Designing a minibinder against a molybdate-binding protein

The surface this binder covers combines small residues and exposed backbone with a pair of tryptophans and a helix bearing arginine and glutamine. It belongs to the molybdate ABC transporter substrate-binding protein from Paracoccaceae.

Target sequence: MTFRRFKSALVAFAAVLTAVAPAQAESVRVLVAASMSEVIGALADDYATRSPGSEIQAVHAGSGVLARQIQQGVPADLYISANTAWVTWLTDQDLGTQSRTIASNALVWIGTEPNPALTARTGSGRIALADPDAVPAGQYARQSLIHSGNWSDLEGRLILATNVRDALGWVVRGHAAHGIVYATDAIEYPDLQVDRIDSRSHDPITYEALVLTPRGADFAEYLLSDAAQEILSSYGFLPPPPTSE

Starting binder, 75 residues: MSEKEKKLKELVEKLGNFYNDDDYDEDPGKSIEAFKEVYEELRKVKKELGREAVLKELERMLGSLAESAWEEIEK

Backbone model:
Amino acid sequence: MTFRRFKSALVAFAAVLTAVAPAQAESVRVLVAASMSEVIGALADDYATRSPGSEIQAVHAGSGVLARQIQQGVPADLYISANTAWVTWLTDQDLGTQSRTIASNALVWIGTEPNPALTARTGSGRIALADPDAVPAGQYARQSLIHSGNWSDLEGRLILATNVRDALGWVVRGHAAHGIVYATDAIEYPDLQVDRIDSRSHDPITYEALVLTPRGADFAEYLLSDAAQEILSSYGFLPPPPTSE
Amino acid sequence: MSEKEKKLKELVEKLGNFYNDDDYDEDPGKSIEAFKEVYEELRKVKKELGREAVLKELERMLGSLAESAWEEIEK
């Protein structure tokens, strides 16, 4: 009877087989603020060209909805919030490792006629904005109008929407002569006339990335790259504010 | 439409503000309480109008986000 000791060849054979295993695409799960729902696709596409083994799977909803899903154990590699309070809420529960400001936004005057900031102040038509008692876009707008000394003169002309998209729509449809919305909202309507509001007139409007896993850290670092910032700029976002020194 | 159906539409519209808009979360504590109130009322409406009526309205308002909202209602 011949006993064959082929088990030594099995070690060499196994080493050869492991050399042919195909690379697997890595999925990076990003839970991203609703206001970034359009830009996240462009960022994901660009990231894929720069990191060919990686794919971004984005889910977008309101920042508070997403934060609660993360707390409930929904898998995520990166969380991008439009509100730093939700990032703090998660980190206070030992969720996430670090956060970075990745972008900011601006307020703009909008109208259908040139120089909407000037014509809003000097005219008599209605001004659409989100309700400053309920909606952050409206709170930022009120801060700006108070800062510029215009609040008391314009307050009686306001028509208040339950969200910024409705305020925008009222100006687009001619139900209001002017409005104040985010720069990122106005970019979807290139026929609107737009005047930038000085960012010093209100609290910073920032977007924060909270790293949940090492794969999330790589994408968070990409978001700060010149390439990603150019894409964010093309959707109306501003760079993160400079770090105070 | 019935008063309960009008209430359903109002509740789902409020929920849509949380799901489709970042502008309702300046204070997590207040936002969590507002979420709880809306979901509690939707659970009551579900008992009165049934699962299909509520799910149909969530799908109409929230589209692909309706599944996330439904999971909260079923809890």

Every structure and outcome here is computed, with no binding measurements behind it.

The binder's loop between helices 1 and 2 reaches the target around Ala34, Ser35 and Tyr182. Helix 2 lies against target Trp86 and Trp89, and helix 4 meets target Arg68 and Gln72. Each mutant is made from and compared with the baseline, the best design so far.

Mutant 1. What do N20Q, D23F, D25T and K75S do together? In the binder's loop, Asp23 hydrogen-bonds to target Tyr182, and Asp25 to target Gly64, Asn83 and Trp86. Asn20 and Lys75 only graze the target. Result: the mutant scores below the baseline and is dropped. It has no reliable pose. Disturbing the loop's hydrogen bonds is a plausible cause, but the four edits cannot be separated.

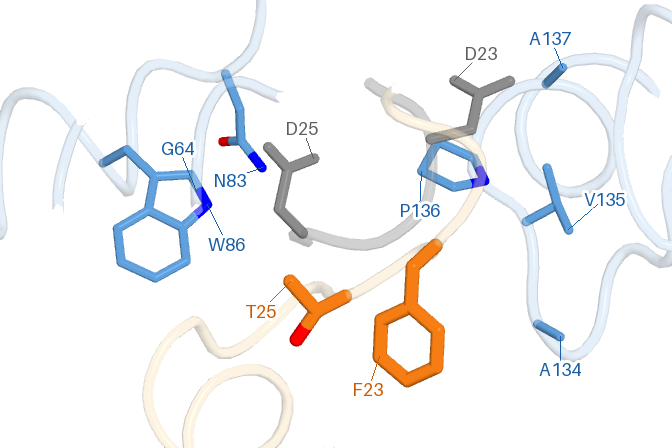
D23F and D25T laid onto the earlier pose near target Asn83, Trp86 and Pro136, with old side chains gray, new ones orange and target residues blue. Throughout, dashed lines are the polar contacts of just the one model drawn; the description keeps to bonds found in a majority of the models.

Mutant 2. How does F35Q fare? Phe35, on binder helix 2, rests against target Val65 and Arg68. Result: a predicted gain, and Gln35 is carried forward. It hydrogen-bonds to Arg68, which binder Ile32 now also touches, while binder Tyr24 loses a hydrogen bond to the backbone of target Thr162. An amide that accepts a hydrogen bond probably suits the arginine better than a nonpolar ring does.

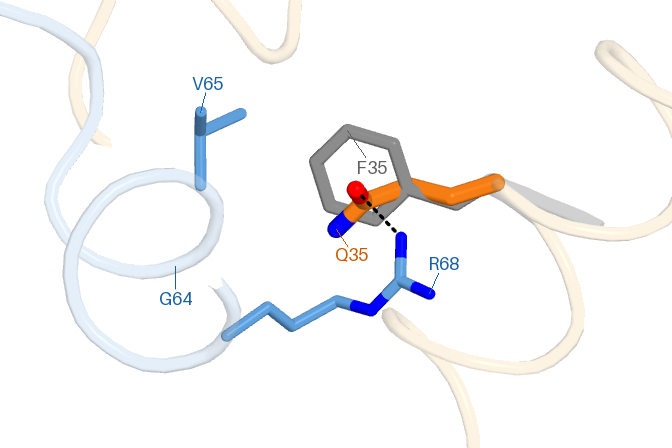
F35Q beside target Gly64, Val65 and Arg68.

Mutant 3. What follows from F18W? Phe18, on binder helix 1, only brushes target Gly62 and Val65. Result: the mutant ranks far lower, so Phe18 stays. No dependable pose emerges, and such faint starting contacts do not explain so large a drop.

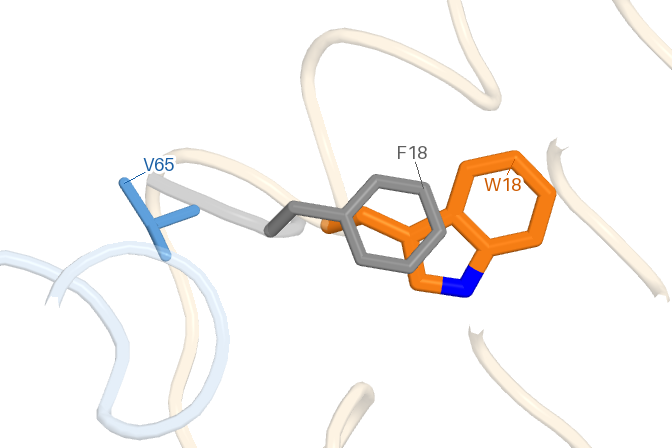
F18W beside target Val65.

Mutant 4. What about F18L, D23Q, Y24G and P28I? Binder Pro28 sits against target Ala85, Trp86 and Trp89. In this baseline, Asp23 and Tyr24 just reach target Pro136, and Phe18 remains marginal. Result: a large predicted loss, and nothing is kept. The pose is again uncertain. Adding a glycine and removing a proline could loosen the loop and the start of helix 2, though no edit can be singled out.

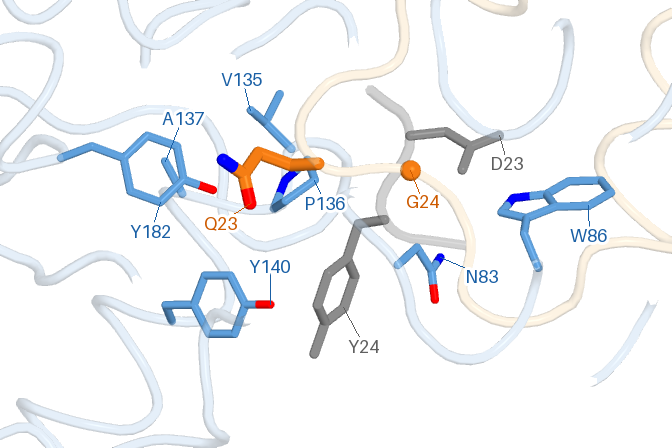
D23Q and Y24G laid onto the earlier pose near target Val135, Pro136 and Tyr182.

Mutant 5. How does F18W behave alongside G16A and I32V? Binder Gly16 has no lasting target contact, Phe18 has little, and Ile32 nestles against target Arg68, Trp86 and Trp89. Result: this mutant is superior by the score, and all three edits enter the baseline. Val32 keeps the same partners, Trp18 makes a backbone-to-backbone hydrogen bond with target Gly62, and binder Leu65 leaves target Ala61. Alanine may steady helix 1. Since F18W alone ranks far lower, its effect evidently depends on the accompanying edits.

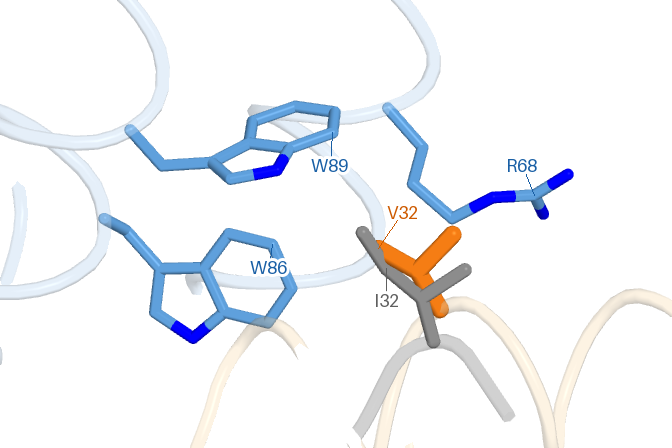
I32V among target Arg68, Trp86 and Trp89.

Mutant 6. What does D21E do? Binder Asp21 lies in the loop, in faint contact with target Ala34, Gly62 and Asn163. Result: it scores above the baseline, and Glu21 is adopted. The longer side chain touches those residues just as lightly, but the pose shifts and binder Glu26 loses a hydrogen bond to target Gln139. The gain may come from the repositioning, as the contacts of Glu21 do not account for it.

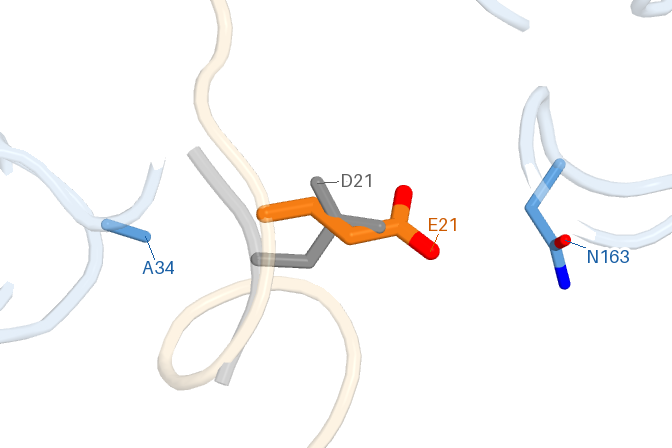
D21E near target Ala34 and Asn163.

Mutant 7. What comes of D25P, E26D, S68A and E72A? Binder Asp25 now only skims the target, while Glu26 hydrogen-bonds to target Asn83 and Trp86. On helix 4, binder Ser68 hydrogen-bonds to target Gln69, and Glu72 forms a salt bridge with target Arg68. Result: the mutant is inferior by the score and is set aside. Pro25 meets Trp86, but positions 26, 68 and 72 lose steady contact. Binder Gln35 trades its hydrogen bond to Arg68 for one to the backbone of target Gly64, and binder Tyr39 settles against Arg68. The new contacts apparently cannot repay so many lost polar ones.

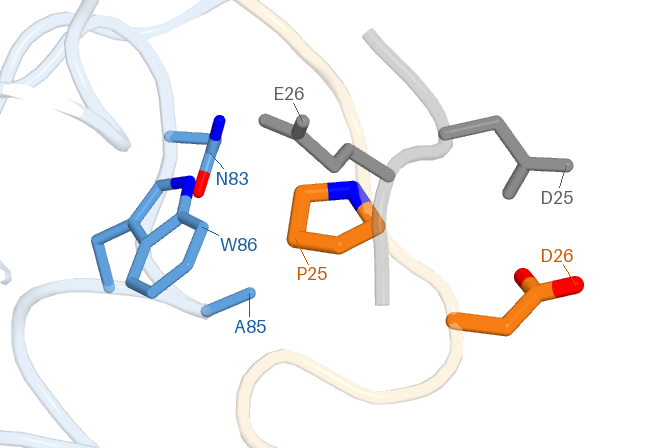
D25P and E26D near target Asn83, Ala85 and Trp86, with the old binder laid onto the new pose.

Mutant 8. How does the target respond to V32T? Binder Val32 lies against target Arg68, Trp86 and Trp89. Result: a predicted loss, so valine remains. Thr32 hardly reaches any of them. Threonine has nearly valine's shape but replaces a methyl with a hydroxyl, which suggests that this spot favors a nonpolar surface.

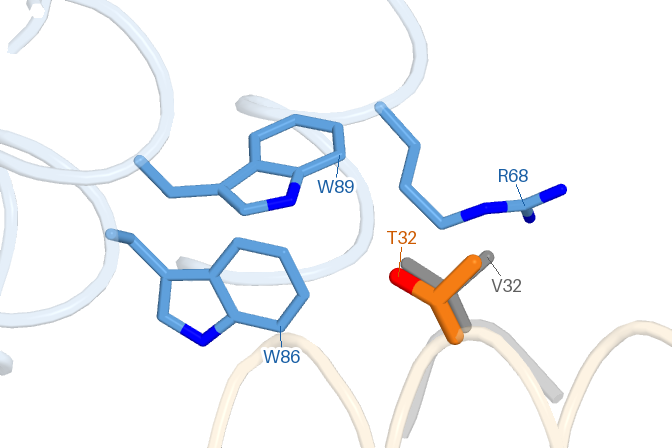
V32T among target Arg68, Trp86 and Trp89.

Mutant 9. What happens with D22P? Binder Asp22 tucks against target Ala33, Ala34, Ser35 and Ala82, hydrogen-bonding to the Ser35 side chain and the backbone of Ala34 and Ser35. Result: the mutant scores far below the baseline and is discarded. Pro22 holds no steady contact. A carboxylate can accept hydrogen bonds from backbone amides and a serine hydroxyl at once, which the proline ring cannot, so an anchor is probably lost. Proline may also distort the loop.

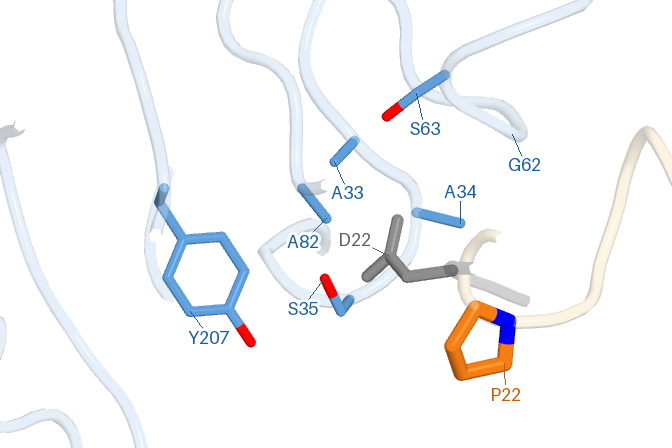
D22P near target Ala33, Ala34, Ser35 and Ala82.

Mutant 10. Where does S31I land? Ser31, on binder helix 2, leans on target Trp86. Result: it ranks lower, and serine stays. Ile31 touches the same tryptophan and finds no additional partner. The contacts leave the loss unexplained, though a bulky, branched side chain may fit less comfortably here.

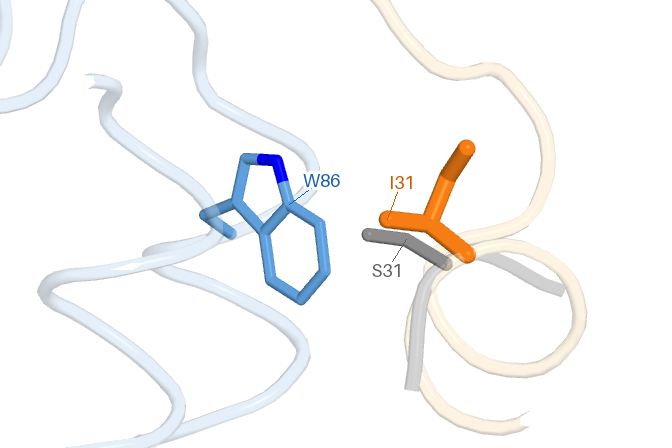
S31I beside target Trp86.

Mutant 11. What do Y24M, Q35R and L65E do? Binder Tyr24 now lies against target Ala82, Tyr182, Ile205 and Tyr207, hydrogen-bonding to the last. Gln35 hydrogen-bonds to target Arg68, and Leu65 grazes target His60. Result: far inferior by the score, leaving the baseline unchanged. Met24 moves to target Pro136 and Tyr140, Arg35 touches target Gly64 instead of Arg68, and Glu65 remains peripheral. Repulsion between the two arginines and loss of the tyrosine's contacts could both contribute.

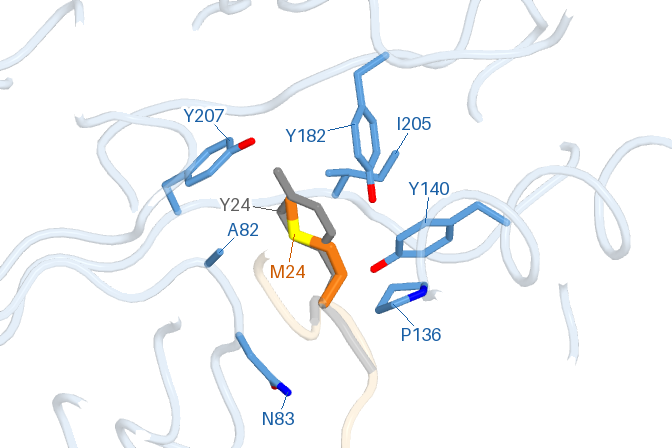
Y24M near target Pro136, Tyr140, Tyr182 and Tyr207.

Mutant 12. How do Y19F, E21D, Y24Q and E26I fare together? Binder Tyr19 rests on target Val65 and makes a backbone-to-backbone hydrogen bond with target Gly62. Glu21 has only light contacts, Tyr24 holds target Tyr207 and its neighbors, and Glu26 binds target Asn83 and Trp86. Result: the mutant ranks higher and becomes the baseline. Phe19 preserves both contacts, the restored Asp21 forms a salt bridge with target Arg165, and Ile26 covers target Ala134, Val135, Pro136 and Gln139. Gln24 only brushes Pro136, and binder Trp18 loses its bond to Gly62. Binder Asp23 gains hydrogen bonds to target Tyr182 and the Ala137 backbone. The rearranged loop seems to match charged and nonpolar patches better, but the credit belongs to the set.

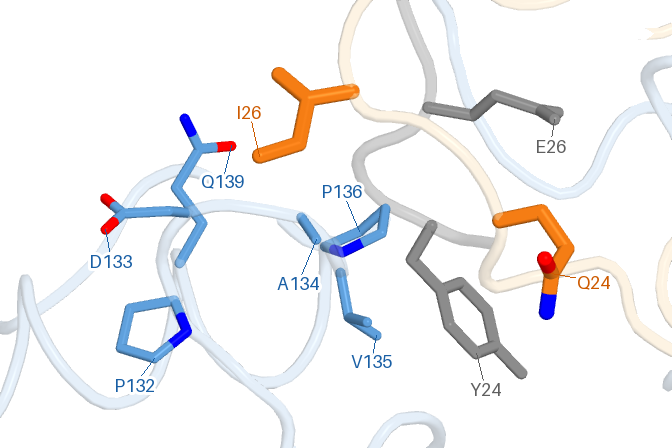
Y24Q and E26I near target Ala134, Val135, Pro136 and Gln139, with the old binder laid onto the new pose.

Mutant 13. What does D23F do alone? Binder Asp23 touches target Pro136 and hydrogen-bonds to target Tyr182 and the Ala137 backbone. Result: a large predicted loss, so Asp23 is retained. Phe23 fits against target Ala82, Pro136 and Tyr182 but makes neither hydrogen bond. Those bonds probably matter more than the ring's packing, and this edit may also have hurt mutant 1.

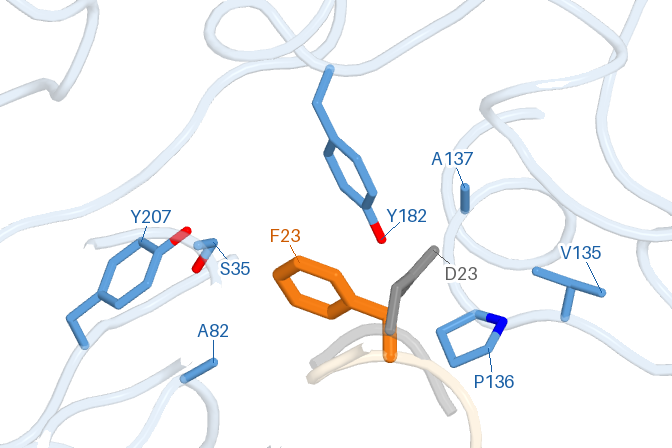
D23F near target Ala82, Pro136, Ala137 and Tyr182.

Mutant 14. What follows from F19A, I26M, E52L and E72A? Binder Phe19 covers target Val65, and Ile26 covers the patch around target Pro136. Glu52 makes no steady contact, while Glu72 pairs with target Arg68 and hydrogen-bonds to target Gln72. Result: it ranks far lower and is not kept. The pose shifts, Ala19 retains only its backbone bond to target Gly62, and Met26 touches only Pro136. Neither Leu52 nor Ala72 engages the target. Thinner contact at three sites likely adds up.

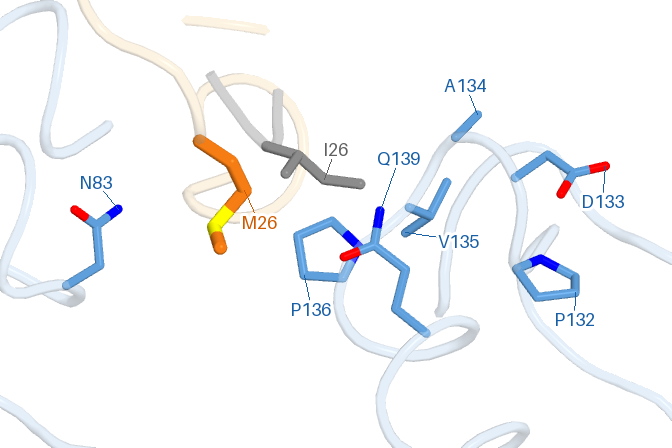
I26M near target Ala134, Val135, Pro136 and Gln139.

Mutant 15. What about F19W, E71D and E72L? Binder Phe19 meets target Gly62 and Val65, Glu71 has no lasting contact, and Glu72 holds target Arg68 and Gln72. Result: the mutant scores far below the baseline, which stands. Trp19 keeps both partners and Asp71 stays out of contact, but Leu72 merely grazes Gln72. The missing salt bridge and hydrogen bond are the clearest suspects, although tryptophan's bulk could contribute.

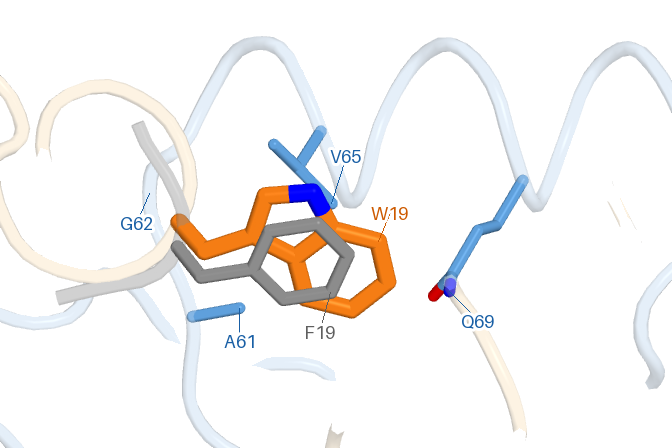
F19W near target Ala61, Gly62, Val65 and Gln69.

The best design overall is mutant 12, which ranks far higher than the start and has a confidently predicted interface. It carries G16A, F18W, Y19F, Y24Q, E26I, I32V and F35Q, with position 21 back at aspartate.

Final binder: MSEKEKKLKELVEKLANWFNDDDQDIDPGKSVEAQKEVYEELRKVKKELGREAVLKELERMLGSLAESAWEEIEK

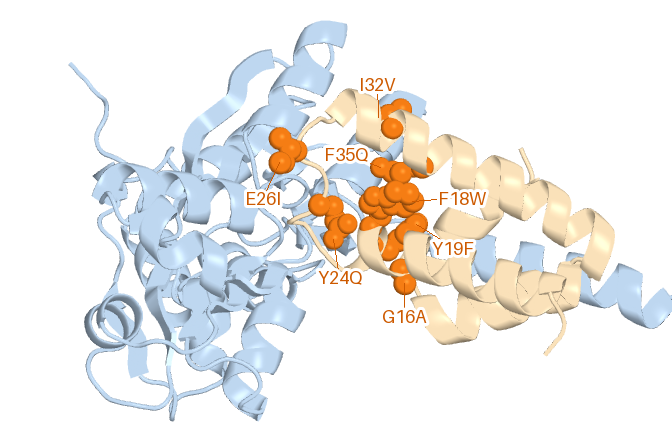
The final complex, with the target pale blue, the binder pale orange and side chains that differ from the start as orange spheres.

What does this target want? The predictions favor an acidic binder loop, with Asp22 hydrogen-bonded to target Ala34, Ser35 and Ser63, and Asp23 to target Ala137 and Tyr182. Asp21 adds a salt bridge to target Arg165, although glutamate ranks higher there in an earlier setting. Beside target Arg68, they favor a hydrogen-bond acceptor such as binder Gln35, plus the negative charge of Glu72. Every mutant that replaces Glu72 ranks lower, though each also carries other edits.

Nonpolar contacts complete the modelled interface: binder Phe19 on target Val65, Ile26 around target Pro136, and Pro28 and Val32 on target Trp86 and Trp89, with small Ser31 alongside. The clearest things to avoid are proline at binder position 22, phenylalanine at 23, isoleucine at 31 and threonine at 32. Tryptophan at 18 is favored only in combination, so it needs reassessing whenever the surrounding design changes.